The target is DNA-binding protein HU from Bacteroidales.

Target sequence: MNNKEFISELSRRFVYTNKDTTQLVSSVISIMTQQLQDGNTVAIQGFGTFEVRKKLERISINPATQQRMLIPPKLVLTYKPSAILKEKFK

Starting nanobody, numbered sequentially along its chain: QVQLVESGGGLVQAGGSLRLSCAASGFTSGIPIIAWFRRAPGKEREFVAAIILLFGITFYTDSVKGRFTISRDHAKNTVSLQMNSLRPEDTAVYYCAAQDRGSGPRLEFDYWGQGTRVTVSA

Computed backbone of the complex, before any changes:
Amino acid sequence: MNNKEFISELSRRFVYTNKDTTQLVSSVISIMTQQLQDGNTVAIQGFGTFEVRKKLERISINPATQQRMLIPPKLVLTYKPSAILKEKFK
Amino acid sequence: QVQLVESGGGLVQAGGSLRLSCAASGFTSGIPIIAWFRRAPGKEREFVAAIILLFGITFYTDSVKGRFTISRDHAKNTVSLQMNSLRPEDTAVYYCAAQDRGSGPRLEFDYWGQGTRVTVSA
Repeated sequence: MNNKEFISELSRRFVYTNKDTTQLVSSVISIMTQQLQDGNTVAIQGFGTFEVRKKLERISINPATQQRMLIPPKLVLTYKPSAILKEKFK
Repeated sequence: QVQLVESGGGLVQAGGSLRLSCAASGFTSGIPIIAWFRRAPGKEREFVAAIILLFGITFYTDSVKGRFTISRDHAKNTVSLQMNSLRPEDTAVYYCAAQDRGSGPRLEFDYWGQGTRVTVSA
């Protein structure tokens, strides 16, 4: 299912125009993005949770050169599926 | 037009639980967003949690994730904030806020309730 088909299906289910549905979906994505950038958690019931974790500075070995490398700290976006969703894949 | 009335505040011991309710009415759009903010003494109002009612998508500030749950009570047309494992730093006046529109790039709120006081004793 591509984005166009997704918008059309939502428009049909909610009896919205395609234009209004597109704007709504864009707003939801923008809000989710901003909240995650702010370090907040986003949860979707029945699907899962998005959050940002801090990965600490560490030492790694380049497999091609065998040299030690310093990997700087960074923020990592993560997704944890809900228990309900995990059950559907067992 | 949009009206928000909070309830459920009170005094509770650390580690305890409390449930706040926000009765919300008067929305003209089909996609309201409801949030909880709080203001501790001497501090600015801070975001706690929000829900996009139509989709059930919820947002939480990091300090409350896993402890607080925002949800809709469809039977009473209310939005609730279940607060578990309360800490003294959760002491604040809690405000319900609303955005009555179907779109926008940010969680910005036009309507505010009067607030309900929550005190968590050590």

All structures and binding outcomes here are computed, and none comes from a measurement.

## Variant 1: R106M

What happens when methionine replaces R106 in the binder's CDR3?

Prediction: R106M comes out behind the starting design, which remains the reference. The arginine only grazes target I31, yet the uncharged replacement leaves the binder without a reliable pose. So faint a contact does not explain the loss.

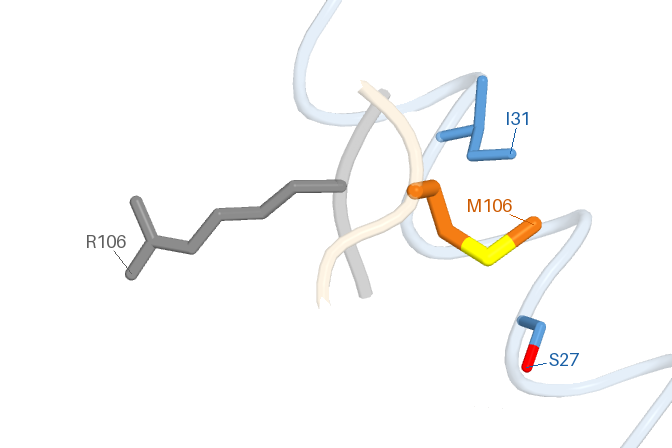
R106M near target S27 and I31, with the old side chain gray, the new one orange and target residues blue. Throughout, dashed lines are the polar contacts of just the one model drawn; the text counts only contacts that most of the models share.

## Variant 2: F55N/S103N

How do asparagines fare in CDR2 and CDR3?

Prediction: The modelled interface deteriorates with F55N/S103N. Binder F55 rests against target F14, L24 and V28, while S103 skims target Q23 and S27. The variant cannot be placed with confidence. A small polar amide probably suits that hydrophobic patch poorly, though neither mutation is tested alone.

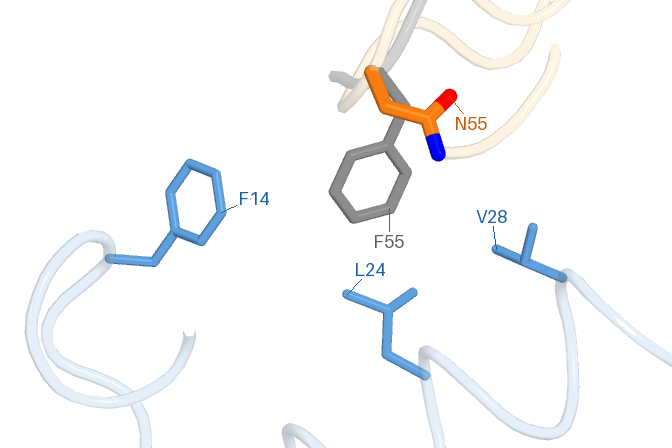
F55N overlaid on the reference pose, with target F14, L24 and V28.

## Variant 3: I33E

Does an acidic residue suit position 33 of CDR1?

Prediction: I33E is less likely to bind, by the model. The isoleucine lightly touches target I31, and with glutamate no dependable pose emerges. The site may need isoleucine's particular nonpolar shape.

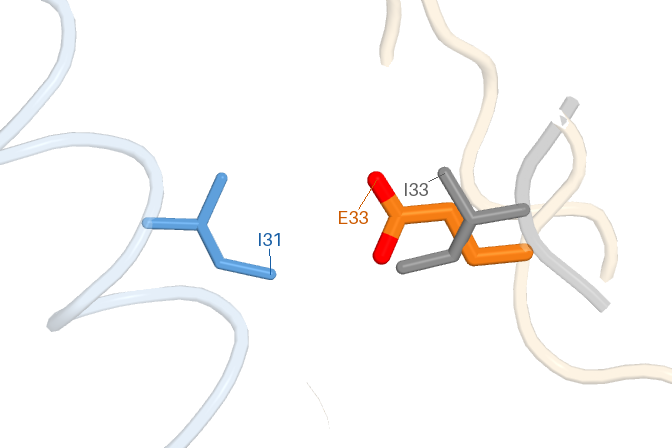
I33E beside target I31.

## Variant 4: I31D

Does an acidic residue suit position 31 of CDR1?

Prediction: I31D comes out far ahead and becomes the reference. The binder's I31 lies against target Y16 and L24, whereas the shorter, charged aspartate only brushes L24. This reduced contact does not account for such a large gain.

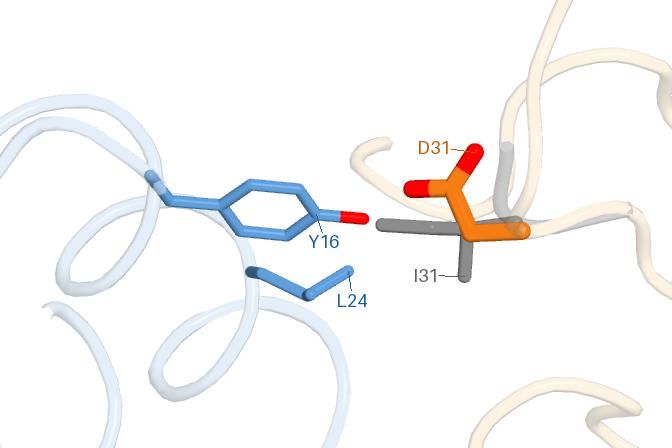
Binder mutation I31D with target Y16 and L24.

## Variant 5: S103T/R106K

What do two conservative CDR3 mutations do?

Prediction: S103T/R106K is about level with the reference and is not kept. Threonine's extra methyl group comes with packing against target L24, in place of serine's light contact with Q23 and S27. Lysine keeps the positive charge and grazes target I31, though no longer Q34. Elsewhere, binder L54 settles against target F14.

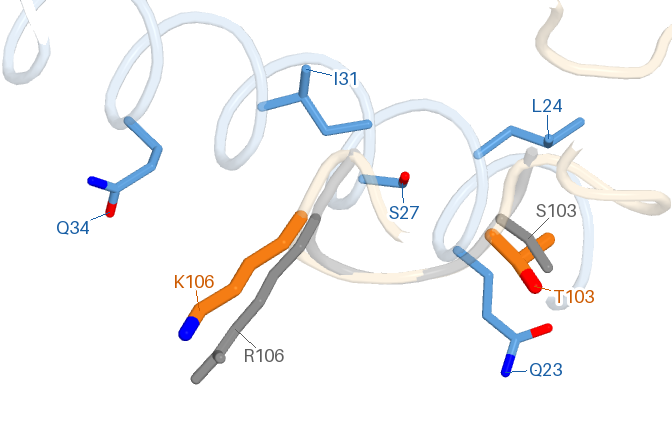
S103T/R106K with target Q23, L24, S27, I31 and Q34.

## Variant 6: T58V/R101T

What follows from removing a hydroxyl in CDR2 and a charge in CDR3?

Prediction: T58V/R101T is far inferior by the score. Binder T58 hydrogen-bonds to the backbone of target A43 through both its backbone and its side chain, while R101 has no consistent target partner. The variant has no trustworthy pose. Valine cannot make the side-chain bond, but the loss cannot be assigned to either mutation.

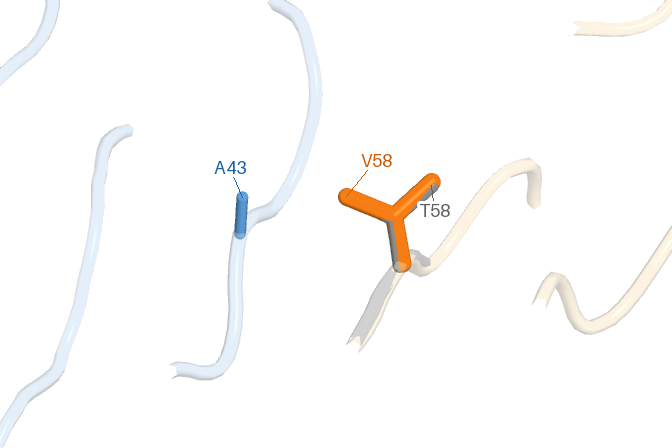
T58V overlaid on the reference pose, with target A43.

## Variant 7: S103Y

How does an aromatic ring fare at CDR3 position 103?

Prediction: S103Y makes little difference, so the reference stands. Where serine skims target Q23 and S27, tyrosine lies against L24 and V28 and makes a backbone hydrogen bond to S27. There seems to be room for a ring, but no reward for it.

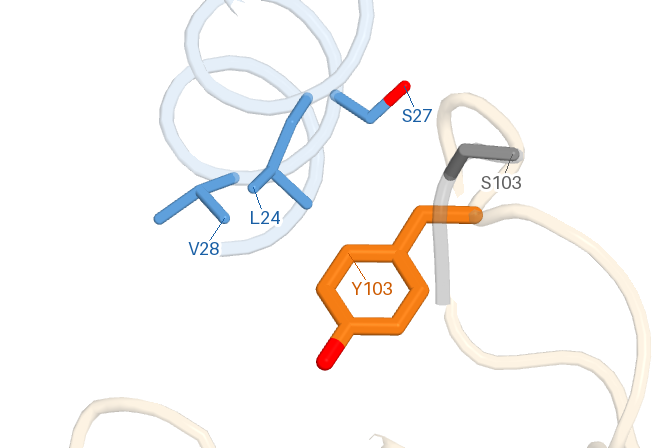
S103Y with target L24, S27 and V28.

## Variant 8: L54I/S103L

What if CDR2 takes an isoleucine and CDR3 a leucine?

Prediction: L54I/S103L roughly ties with the reference and is set aside. Binder L54 brushes target Y16 and L24, and its isomer brushes only Y16. L103 meets target L24 and gains a backbone hydrogen bond to S27, while binder G104 loses its own. These changes may offset one another.

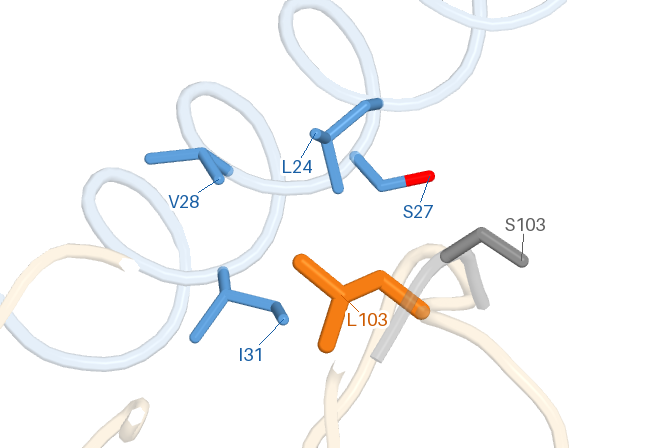
S103L with target L24, S27, V28 and I31.

## Variant 9: I33W

What does a larger side chain do at CDR1 position 33?

Prediction: With I33W, the modelled interface deteriorates sharply. Isoleucine's slight contact with target I31 gives way to an uncertain placement of the whole binder. Tryptophan is also hydrophobic, so its bulk is a plausible cause.

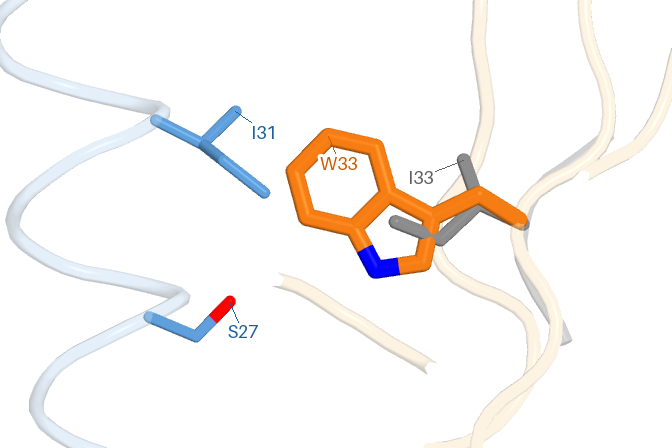
I33W overlaid on the reference pose, with target S27 and I31.

## Variant 10: I33V

What does a smaller side chain do there?

Prediction: I33V comes out behind. Valine, one carbon smaller, loses the light touch on target I31 and finds no other steady contact. Together with glutamate and tryptophan, this suggests a need for isoleucine's size and shape, perhaps to support the binder's own loops.

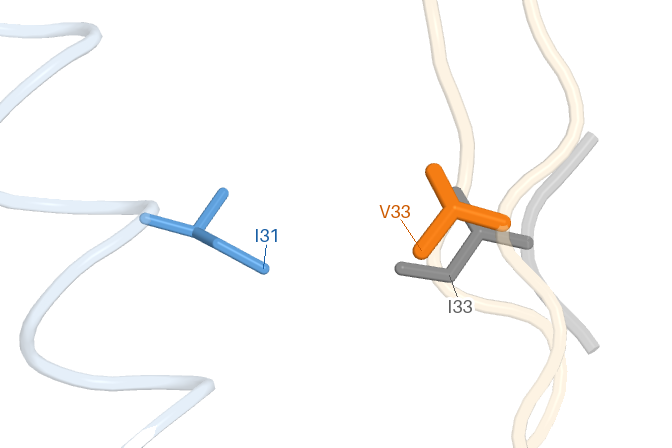
I33V beside target I31.

## Variant 11: P105E

Does it matter if glutamate replaces the CDR3 proline?

Prediction: P105E is about as likely to bind as the reference, by the model, and is not adopted. Proline skims target S27, S30, I31 and Q34. Glutamate concentrates on S30, with packing and a backbone hydrogen bond, so proline's rigid ring appears dispensable.

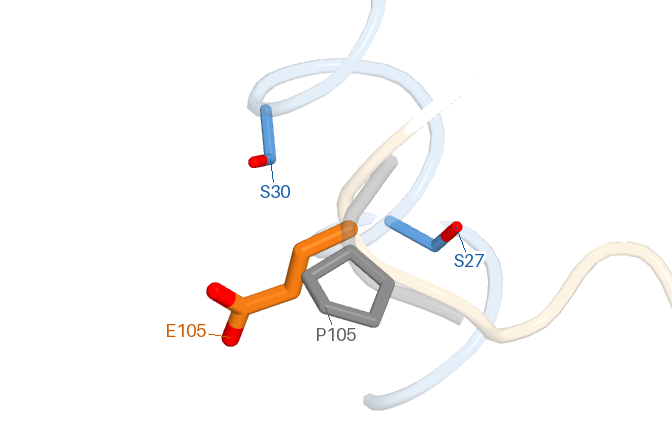
P105E with target S27 and S30.

## Variant 12: R106T

How does threonine fare at CDR3 position 106?

Prediction: R106T falls far behind the reference. Arginine grazes target I31 and Q34, and the short, branched threonine grazes only I31. That small difference leaves the size of the drop unexplained.

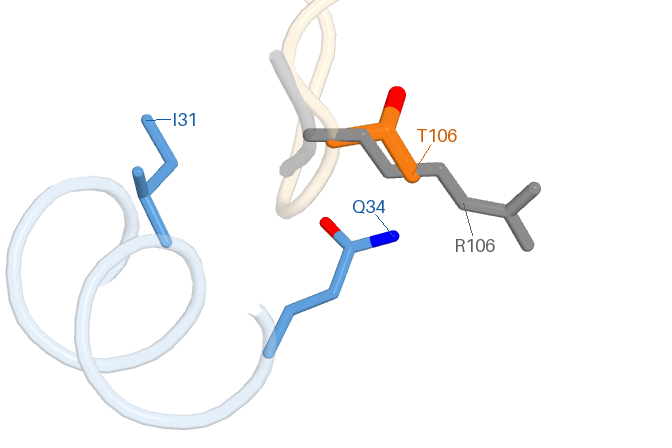
R106T with target I31 and Q34.

## Variant 13: G104T

What happens when G104 in CDR3 acquires a side chain?

Prediction: G104T is comparable by the score, and the reference stays. Glycine's backbone hydrogen bond to target S27 gives way to faint contacts with S27 and I31. Binder I52 gains packing against target V28, which may compensate.

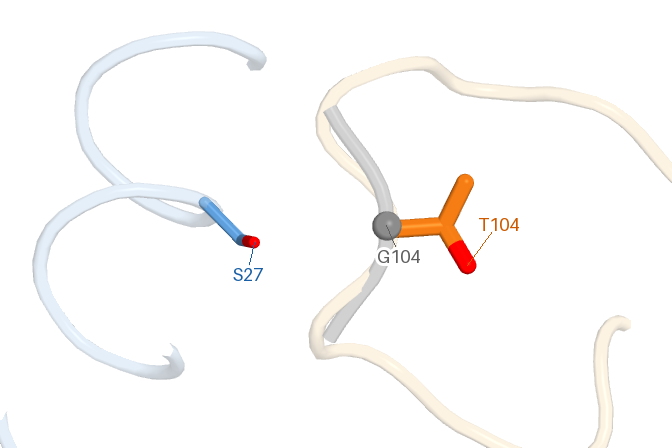
G104T beside target S27.

## Variant 14: G104S

Does serine behave differently at the same position?

Prediction: G104S also comes out about level and is not kept. The hydrogen bond is again replaced by light contact with target S27 and I31, and this time binder L54 meets target F14. Neither glycine nor its bond seems essential.

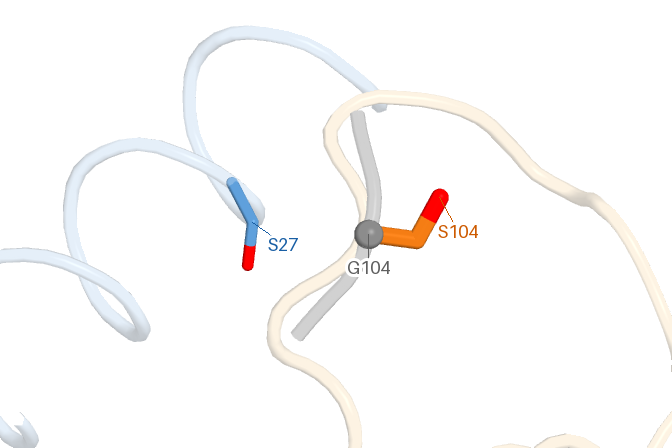
G104S beside target S27.

## Variant 15: F55V/L107H

What is the effect of valine in CDR2 with histidine in CDR3?

Prediction: F55V/L107H is much less likely to bind, by the model. In the reference, F55 covers target F14, L24 and V28, and L107 sits against target I31 and Q35. The variant yields no reliable pose. Valine offers less surface and histidine is more polar, so either or both could disrupt hydrophobic packing.

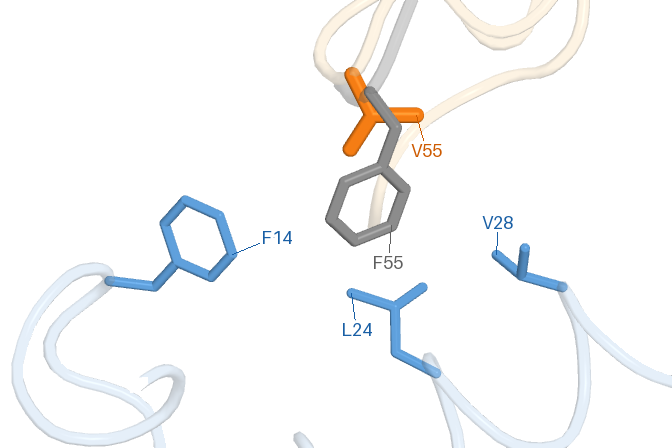
F55V overlaid on the reference pose, with target F14, L24 and V28.

## Variant 16: R106L/L107H

What if that histidine is paired with a neighbouring leucine?

Prediction: R106L/L107H is markedly inferior by the score. Binder R106 brushes target I31 and Q34, and L107 rests on I31 and Q35, but the mutated binder cannot be placed confidently. Suspicion falls on L107H, shared by two large losses, although mutating R106 alone can also be costly.

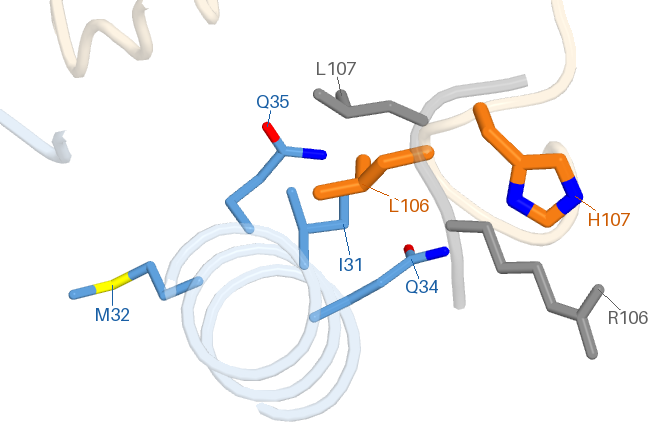
R106L/L107H overlaid on the reference pose, with target I31, M32, Q34 and Q35.

## Variant 17: T58M/G102V

How do methionine in CDR2 and valine in CDR3 fare together?

Prediction: The modelled interface improves with T58M/G102V, which joins I31D in the new reference. M58 gives up threonine's side-chain hydrogen bond but keeps the backbone bond to target A43, and it lies along A43, I44 and Q45. V102 trades glycine's backbone bond to target S27 for packing against the helix at L24 and S27.

Elsewhere, binder I52 meets target V28, L54 meets target F14, and G56 forms a backbone hydrogen bond with target Q45. Broader packing and longer backbone pairing plausibly explain the gain, but neither mutation can take the credit alone.

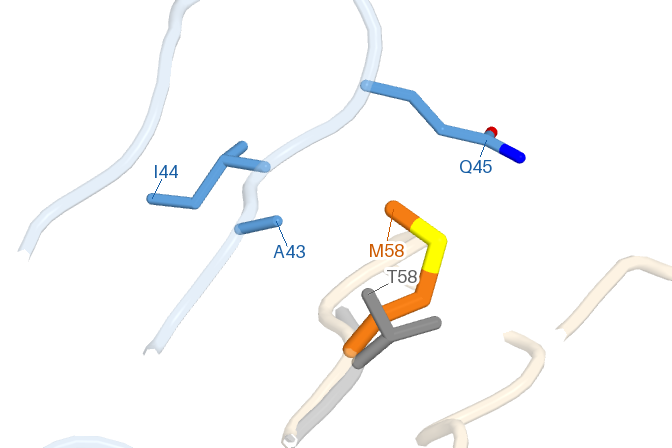
T58M with target A43, I44 and Q45.

## Variant 18: R106S

How does serine fare at CDR3 position 106 in this reference?

Prediction: R106S leaves the standing essentially unchanged and is not carried forward. Arginine now rests against target Q34, whereas serine only grazes target I31. The contacts do not explain why serine is tolerated here when methionine and threonine are costly in earlier references.

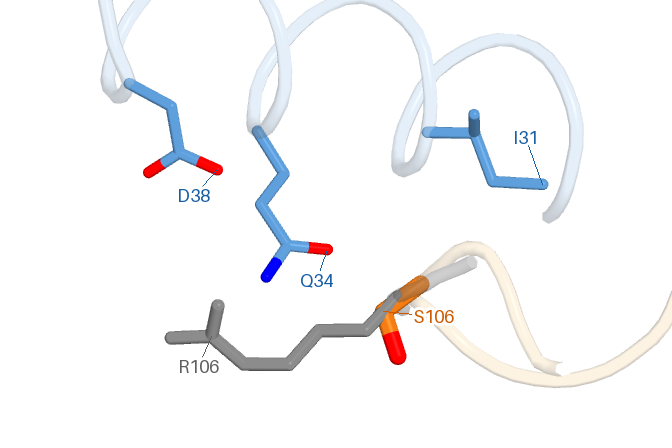
R106S with target I31, Q34 and D38.

## What the predictions favor

The best design overall carries I31D/T58M/G102V: QVQLVESGGGLVQAGGSLRLSCAASGFTSGDPIIAWFRRAPGKEREFVAAIILLFGIMFYTDSVKGRFTISRDHAKNTVSLQMNSLRPEDTAVYYCAAQDRVSGPRLEFDYWGQGTRVTVSA

It comes out far ahead of the start in the prediction, and its interface is modelled with moderate confidence.

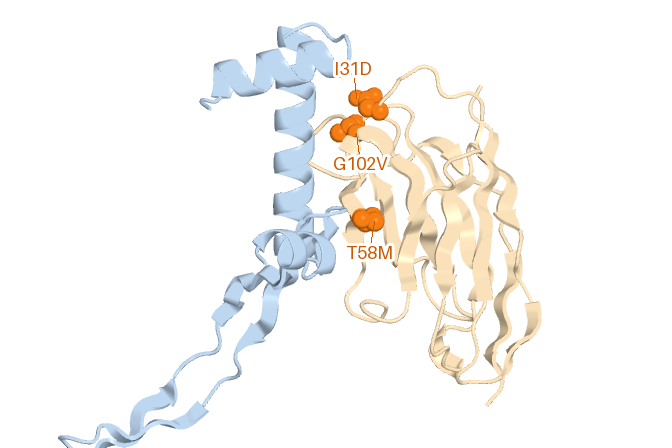
The final complex, with the target pale blue, the binder pale orange and side chains that differ from the start as orange spheres.

The predictions favor a binder that covers the target's hydrophobic helical surface. Binder F55 sets an aromatic ring against target F14, L24 and V28, supported by nonpolar I52, L54 and V102. Binder F59 and L107 cover target I31 and Q35, while I57 reaches target M32 and I44. Along the target's strand and adjoining loop, binder Y60, M58 and G56 pair backbone to backbone with T41, A43 and Q45. Framework K65 supplies a positive charge for a salt bridge with target E51.

Within the binder, the model prefers aspartate to isoleucine at 31, isoleucine at 33, and methionine at 58 together with valine at 102. Positions 103 to 105 accept varied side chains without clear benefit. The predictions argue against charging or resizing I33, against T58V/R101T, and against the combinations that shrink F55 or make L107 polar. Arginine is the safest choice at 106, where replacements range from neutral to very costly.